# Side-chain substitutions in a nanobody against a BON domain-containing protein

The site considered here, on a BON domain-containing protein, mixes nonpolar side chains with charged ones, many of them acidic. A binder must shield the former from water without burying the latter unpaired. The binder in this case is a nanobody (VHH). All structures and outcomes are computed predictions, and none has been measured at the bench.

Target sequence: MMTHESGKDPRSASRSKDREDLAQCIEGYIERRASGRIRDLHVVCSEDKIILQGRSRTYHAKQLAQEAALDLTDGHSLLANQIVVC

Starting nanobody: QVQLVESGGGLVQVGGSLRLSCVVSGSGSSLIFLGWYRQAPGKRREMVADINLFGDTKYAGSVKGRFTISRDNAKKTSYLQMNNVKPEDTGVYYCRLGTLRDYWGQGTQVTVSS

Co-folded model of the target and the binder:
Amino acid sequence: MMTHESGKDPRSASRSKDREDLAQCIEGYIERRASGRIRDLHVVCSEDKIILQGRSRTYHAKQLAQEAALDLTDGHSLLANQIVVC
Amino acid sequence: QVQLVESGGGLVQVGGSLRLSCVVSGSGSSLIFLGWYRQAPGKRREMVADINLFGDTKYAGSVKGRFTISRDNAKKTSYLQMNNVKPEDTGVYYCRLGTLRDYWGQGTQVTVSS
Repeated sequence: MMTHESGKDPRSASRSKDREDLAQCIEGYIERRASGRIRDLHVVCSEDKIILQGRSRTYHAKQLAQEAALDLTDGHSLLANQIVVC
Repeated sequence: QVQLVESGGGLVQVGGSLRLSCVVSGSGSSLIFLGWYRQAPGKRREMVADINLFGDTKYAGSVKGRFTISRDNAKKTSYLQMNNVKPEDTGVYYCRLGTLRDYWGQGTQVTVSS
């Protein structure tokens, strides 16, 4: 039996750190692309999902945040835009 | 389909310099994290350098001040400039693209000789 995993996977110890770094990177990118129009912006990354949370005064700013997040995915991630327009 | 192709590996003398390149193809999105890892004989694969889409960099302590990672977004390429190389820098260098998923190149051999 041939196996591709001979020993410890060096990436498994850092995956939660990678997702936190990714979330921070996406937050920073959204802040720049939406000119800070998303209040209380918070991004959550899981294995296959990116969740955008926060508040916006306009649907345009909410859409900008969505487009910014989509720019940063490889096309395989689900995006849940939970930004509330108020 | 995402593909990463490394080039620039080879033989280099102690104290010398070498530049590795990694071209990313097939990605439809921005390249969030670009990085280099290495695996020395008898050792585990380790992070060498990482650069995010804003240009922020991180380095392993053993290479700080000697290696420089950079990126060219127009060419979808990351570079690892290796200066003042040491015997312990010998190993297979792997290019990494980090999103929610990890993508890896096939690796390029770097051998430091005295």

Residues are numbered sequentially along each chain, not by an antibody scheme. Initially, the nanobody's CDR1 and CDR2 loops rest against helical parts of the target, while CDR3 reaches its strand residues and nearby charges. Each trial is compared with the parent, the best design up to that point. Substitutions come in pairs, so individual effects can only be inferred.

## Trial 1: S30->F and G98->L

With S30->F in CDR1 and G98->L in CDR3, the modelled interaction gets stronger, and this design becomes the parent. Binder S30 offers a backbone hydrogen bond to target D71, whereas the phenylalanine lies against target Y29, D71 and L72. The leucine reaches target D18, where glycine has no lasting contact. Both add nonpolar surface, and binder R101 also gains a salt bridge to target D48.

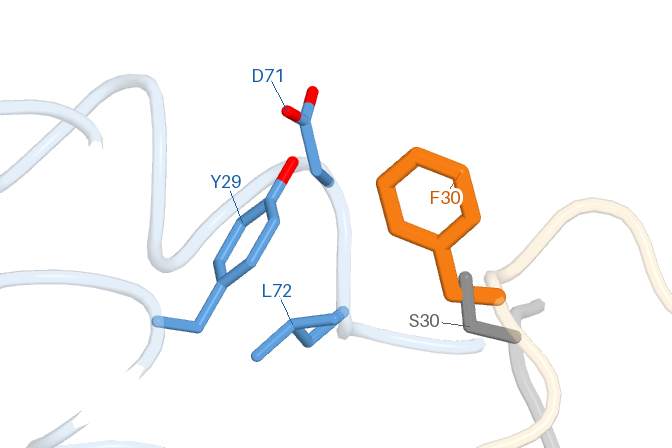
S30->F beside target Y29, D71 and L72, with the old side chain in gray, the new one in orange and the target's residues in blue. Dashes in these pictures mark polar contacts in a single prediction; only those that persist from model to model count as bonds in the text.

## Trial 2: L98->I and Y103->E

The CDR3 pair L98->I and Y103->E weakens the modelled interaction and is discarded. Isoleucine preserves the contact with target D18. Binder Y103 only grazes target D74, and the glutamate finds no regular partner. An extra negative charge near this acidic surface may be the cost.

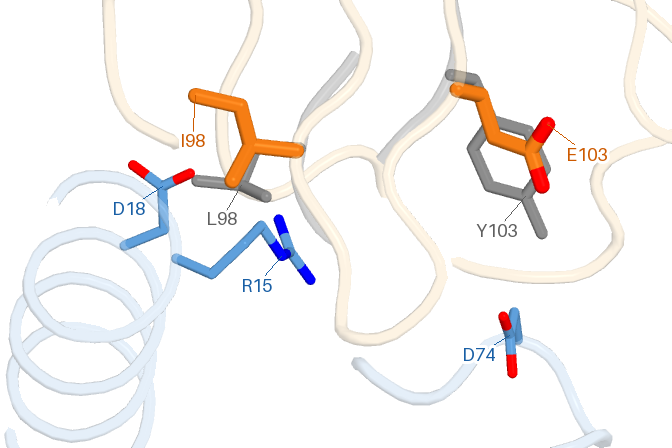
L98->I and Y103->E with target R15, D18 and D74.

## Trial 3: I32->Y and F33->I

Making I32->Y and F33->I in CDR1 leaves the modelled interaction about the same, so the parent stays. The tyrosine keeps isoleucine's contacts with target L22, C25 and L72, reaches I26, and hydrogen-bonds to the L72 backbone. The smaller residue at binder position 33 retains target D21 but loses L22 and C25. Gain and loss may cancel.

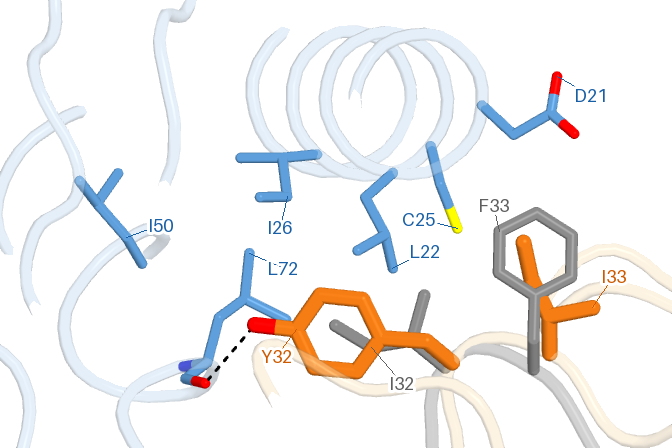
I32->Y and F33->I with target D21, L22, C25, I26, I50 and L72.

## Trial 4: T99->L and R101->E

T99->L and R101->E, both in CDR3, make the modelled interaction much weaker, and neither is kept. Binder position 99 makes only glancing contacts before and after. Glutamate, however, forfeits the arginine's salt bridge to target D48 and its contact with H76, and sits at the edge of target E47. Charge repulsion is a likely contributor.

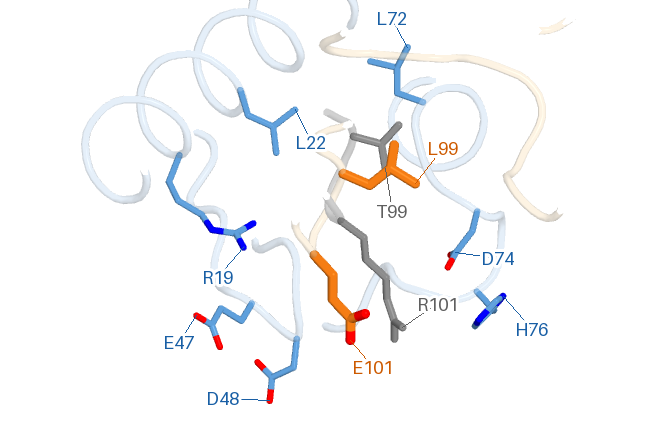
T99->L and R101->E with target residues including E47, D48, D74 and H76.

## Trial 5: S29->W and L98->M

After S29->W in CDR1 and L98->M in CDR3, the modelled interaction is essentially unchanged, and the parent is retained. Tryptophan skims target D71 and T73 just as serine does, while methionine takes over the contact with target D18. Binder R101 loses its bridge to target D48, which suggests that this particular pairing is dispensable.

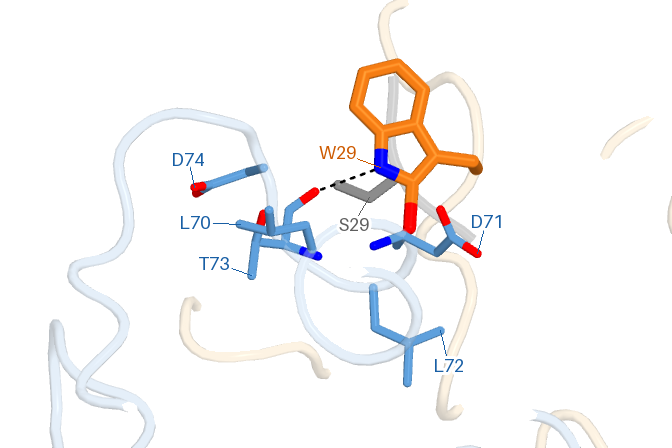
S29->W beside target L70, D71, L72, T73 and D74.

## Trial 6: L53->W and L100->I

The modelled interaction gets weaker with L53->W in CDR2 and L100->I in CDR3, so the pair is dropped. Binder position 53 trades target C25 for Y29. The isoleucine keeps target E47 and I50 but exchanges C45 for S77. The nanobody also shifts, perhaps because the bulkier ring or the earlier branch point fits poorly.

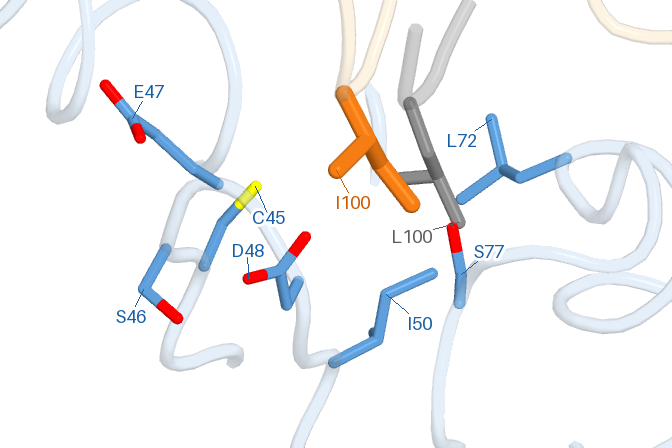
L100->I with target residues including C45, E47, I50 and S77.

## Trial 7: L100->A and R101->Y

Introducing L100->A and R101->Y into CDR3 gives a weaker modelled interaction, and the parent stands. Alanine appears too short to replace leucine against target C45 and I50, and only brushes its surroundings. Tyrosine rests against target D48 and H76 but cannot form arginine's salt bridge. The binding position again moves.

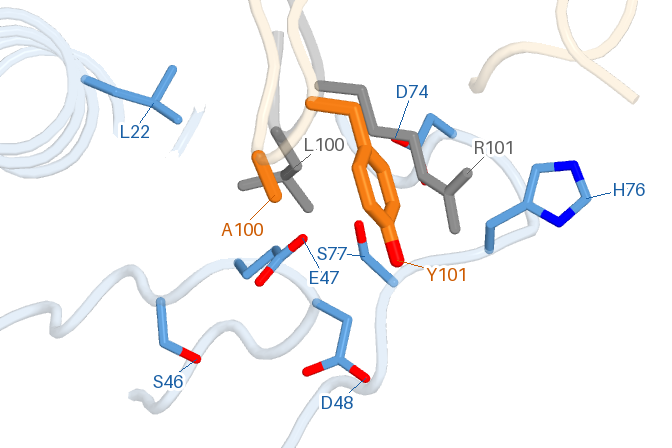
L100->A and R101->Y with target residues including L22, E47, D48 and H76.

## Trial 8: I32->V and L100->F

I32->V in CDR1 with L100->F in CDR3 weakens the modelled interaction and is not adopted. Valine still meets target L22, C25 and L72, which directs suspicion toward the phenylalanine. Its ring keeps target I50 but swaps C45 and E47 for L22 and S77, as the nanobody repositions. Shape seems to matter here beyond hydrophobicity.

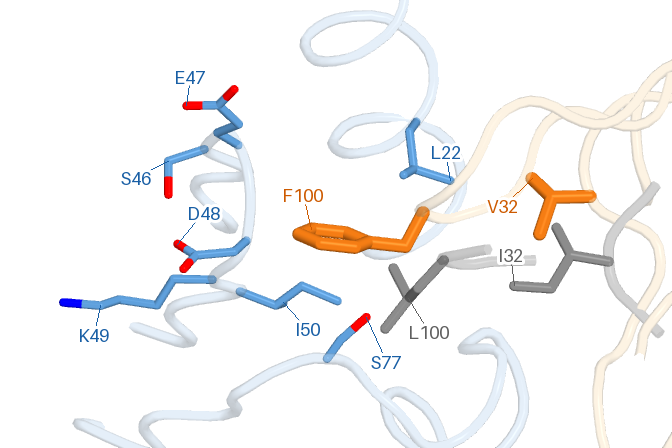
I32->V and L100->F with target residues including L22, E47, I50 and S77.

## Trial 9: F54->D and R96->T

A much weaker modelled interaction follows F54->D in CDR2 and R96->T in CDR3, and both are set aside. Binder F54 covers target C25, G28, Y29 and R32, whereas aspartate offers only a salt bridge to R32. Threonine loses the arginine's bridge to target D18, and the binder shifts. The new ion pair apparently cannot repay these losses.

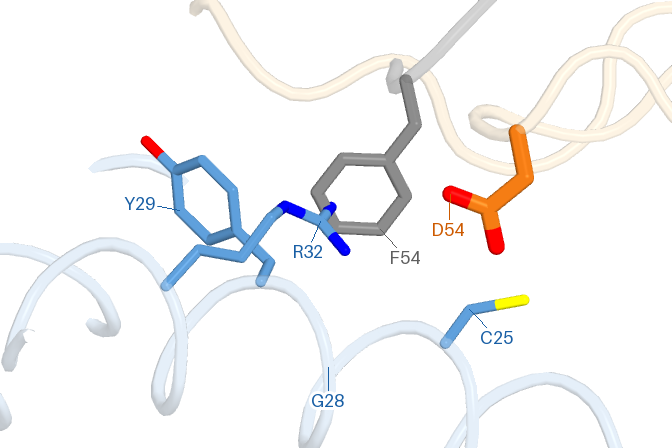
F54->D beside target C25, G28, Y29 and R32.

## Trial 10: N52->Q and R101->L

With N52->Q in CDR2 and R101->L in CDR3, the modelled interaction becomes far weaker, leaving the parent in place. In the parent, binder N52 lightly meets target C25, and binder R101 engages target E47, D48 and H76. Leucine may suit those polar neighbours poorly, but the variant cannot be placed reliably, so no new contacts can explain the result.

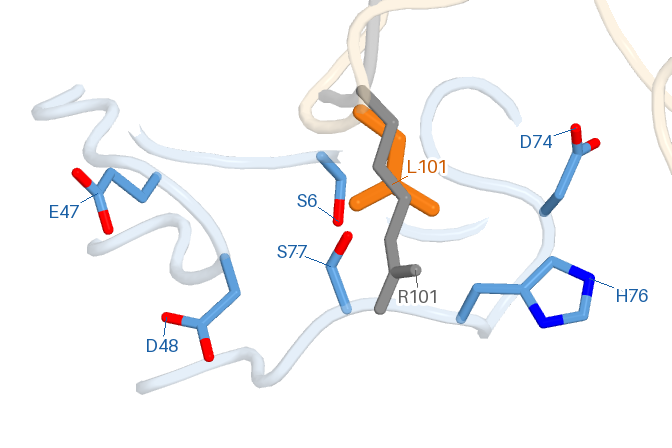
R101->L with target residues including E47, D48, D74 and H76.

## Trial 11: F54->W and R96->N

F54->W in CDR2 and R96->N in CDR3 yield a weaker modelled interaction and are not carried forward. The larger ring holds target G28, Y29 and R32 but loses C25. Asparagine hydrogen-bonds to target R15 in place of arginine's salt bridge to D18. Either loss could be responsible.

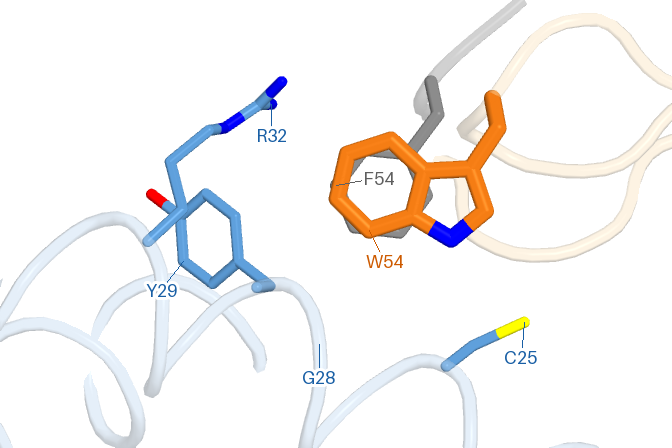
F54->W beside target C25, G28, Y29 and R32.

## Trial 12: S27->Y and T99->W

S27->Y in CDR1 and T99->W in CDR3 strengthen the modelled interaction, giving a new parent. Tyrosine reaches target D74, where serine has no persistent contact. Unlike the marginally involved threonine, tryptophan nestles among target L22, I26, I50, L72, T73 and D74, and hydrogen-bonds to D74 and S77. Filling this partly nonpolar space plausibly helps. Binder K58 also gains a salt bridge to target D21.

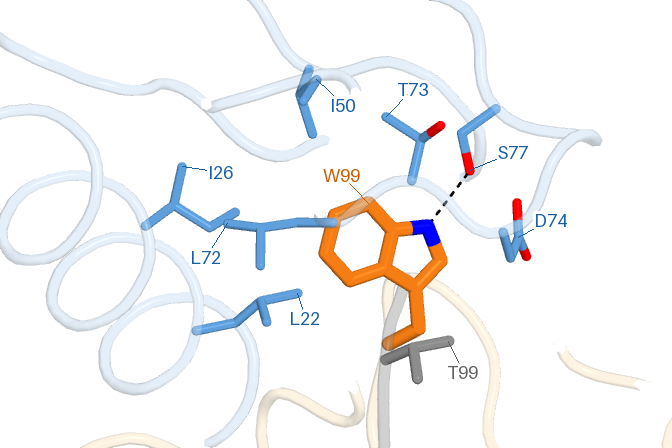
T99->W among target L22, I26, I50, L72, T73, D74 and S77.

## Trial 13: F54->L and W99->T

The modelled interaction gets stronger with F54->L in CDR2 and the CDR3 reversion W99->T, and this design becomes the parent. Leucine maintains phenylalanine's contacts with target C25, G28, Y29 and R32. Threonine surrenders the tryptophan's network and merely brushes target R19 and L22, while binder F33 regains target L22. The contacts do not readily explain the gain, although leucine may fit the helix better.

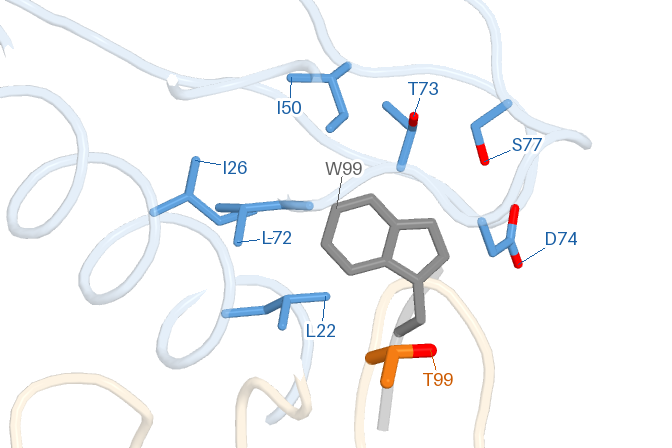
W99->T among target L22, I26, I50, L72, T73, D74 and S77.

## Trial 14: Y27->T and I32->W

The CDR1 pair Y27->T and I32->W weakens the modelled interaction greatly and is discarded. Threonine has little of tyrosine's contact with target D74. Tryptophan meets target L72 and hydrogen-bonds to its backbone, but abandons L22 and C25. The nanobody moves, and binder F30 loses target Y29, D71 and L72. Tryptophan may be too bulky for a position that accommodates tyrosine in trial 3.

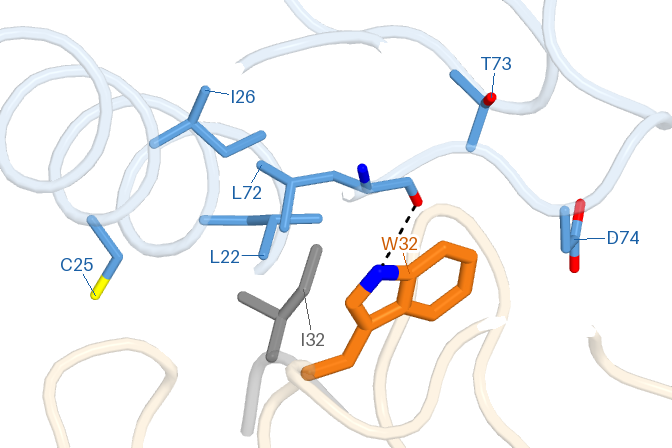
I32->W with target residues including L22, C25, I26 and L72.

## Trial 15: L53->W and L54->Y

Placing L53->W and L54->Y in CDR2 makes the modelled interaction much weaker, so the parent is kept. Tryptophan retains target Y29 but loses C25. Tyrosine touches target C25 and hydrogen-bonds to the backbone of C25 and Y29, yet gives up leucine's packing against G28, Y29 and R32. Adjacent large rings may prevent a close fit to the helix.

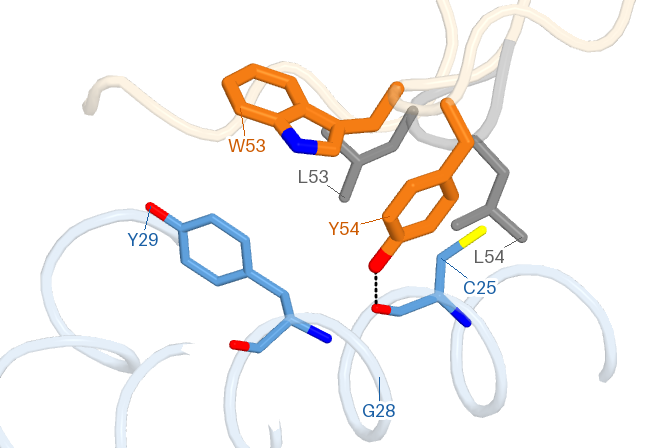
L53->W and L54->Y beside target C25, G28 and Y29, with the old binder laid onto the new pose.

## Trial 16: Y27->S and R101->N

Y27->S in CDR1 and R101->N in CDR3 have no clear effect on the modelled interaction, and the parent remains. Serine loses tyrosine's contact with target D74. Binder R101, which in this parent forms a salt bridge with D74, gives way to an asparagine that hydrogen-bonds to it. A neutral polar partner may suffice, though new contacts from binder S29 and F30 could be compensating.

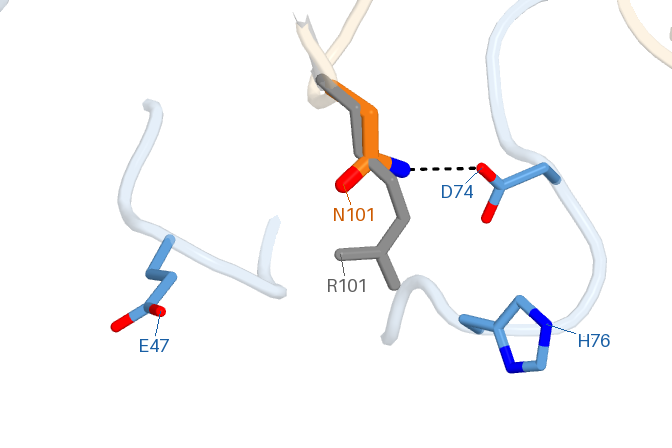
R101->N with target E47, D74 and H76.

## Trial 17: L53->V and Y103->R

L53->V in CDR2 and Y103->R in CDR3 leave the modelled interaction far weaker and are not retained. The shorter valine keeps target Y29 but loses C25. Arginine turns a faint contact with target D74 into a salt bridge, but the bridges from binder R101 to target D74 and from binder K58 to target D21 disappear. The added charge seems to displace an existing partner.

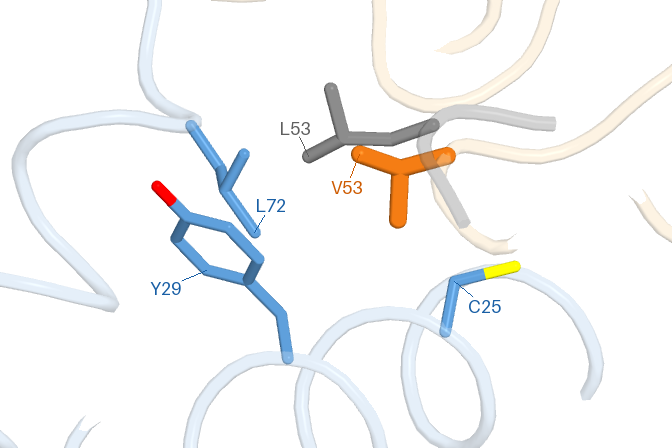
L53->V beside target C25, Y29 and L72.

## The final design

The best design is that of trial 13, which carries S27->Y, S30->F, F54->L and G98->L. Its interface is confidently predicted, and its modelled interaction is much stronger than that of the starting nanobody.

Final nanobody: QVQLVESGGGLVQVGGSLRLSCVVSGYGSFLIFLGWYRQAPGKRREMVADINLLGDTKYAGSVKGRFTISRDNAKKTSYLQMNNVKPEDTGVYYCRLLTLRDYWGQGTQVTVSS

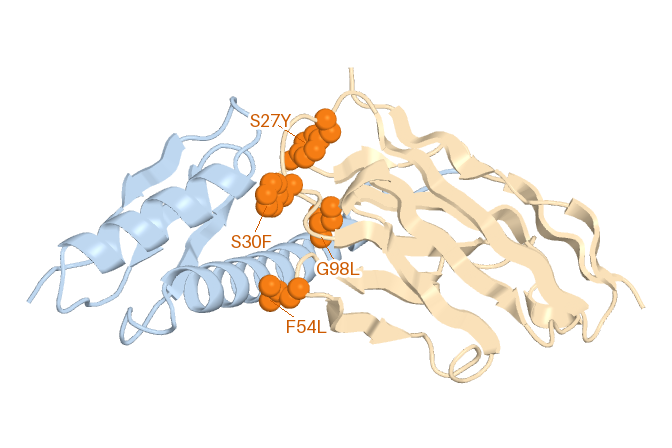
The whole final complex, with the target in pale blue, the binder in pale orange and the side chains that differ from the start as orange spheres.

## What this target wants from a binder

The predictions favor well-fitted nonpolar cover over target L22, C25, Y29 and L72, supplied by binder F30, I32, F33, L53 and L54. They also favor leucine at binder position 100, against target C45 and I50, and leucine or methionine at 98, beside target D18. Binder positions 27, 29 and 99 appear more permissive.

Among the polar contacts, they favor arginine at binder position 96 for target D18, and arginine or possibly asparagine at 101 for target D74. Binder K58 adds a pairing with target D21.

With the caution that every substitution is tested alongside another, the predictions argue against tryptophan at binder positions 32, 53 and 54, valine at 53, and aspartate or tyrosine at 54. They also disfavor alanine, isoleucine or phenylalanine at 100, glutamate, leucine or tyrosine at 101, and either charge at 103. A new hydrogen bond or salt bridge is not favored when it comes at the expense of the fit against the target's helices.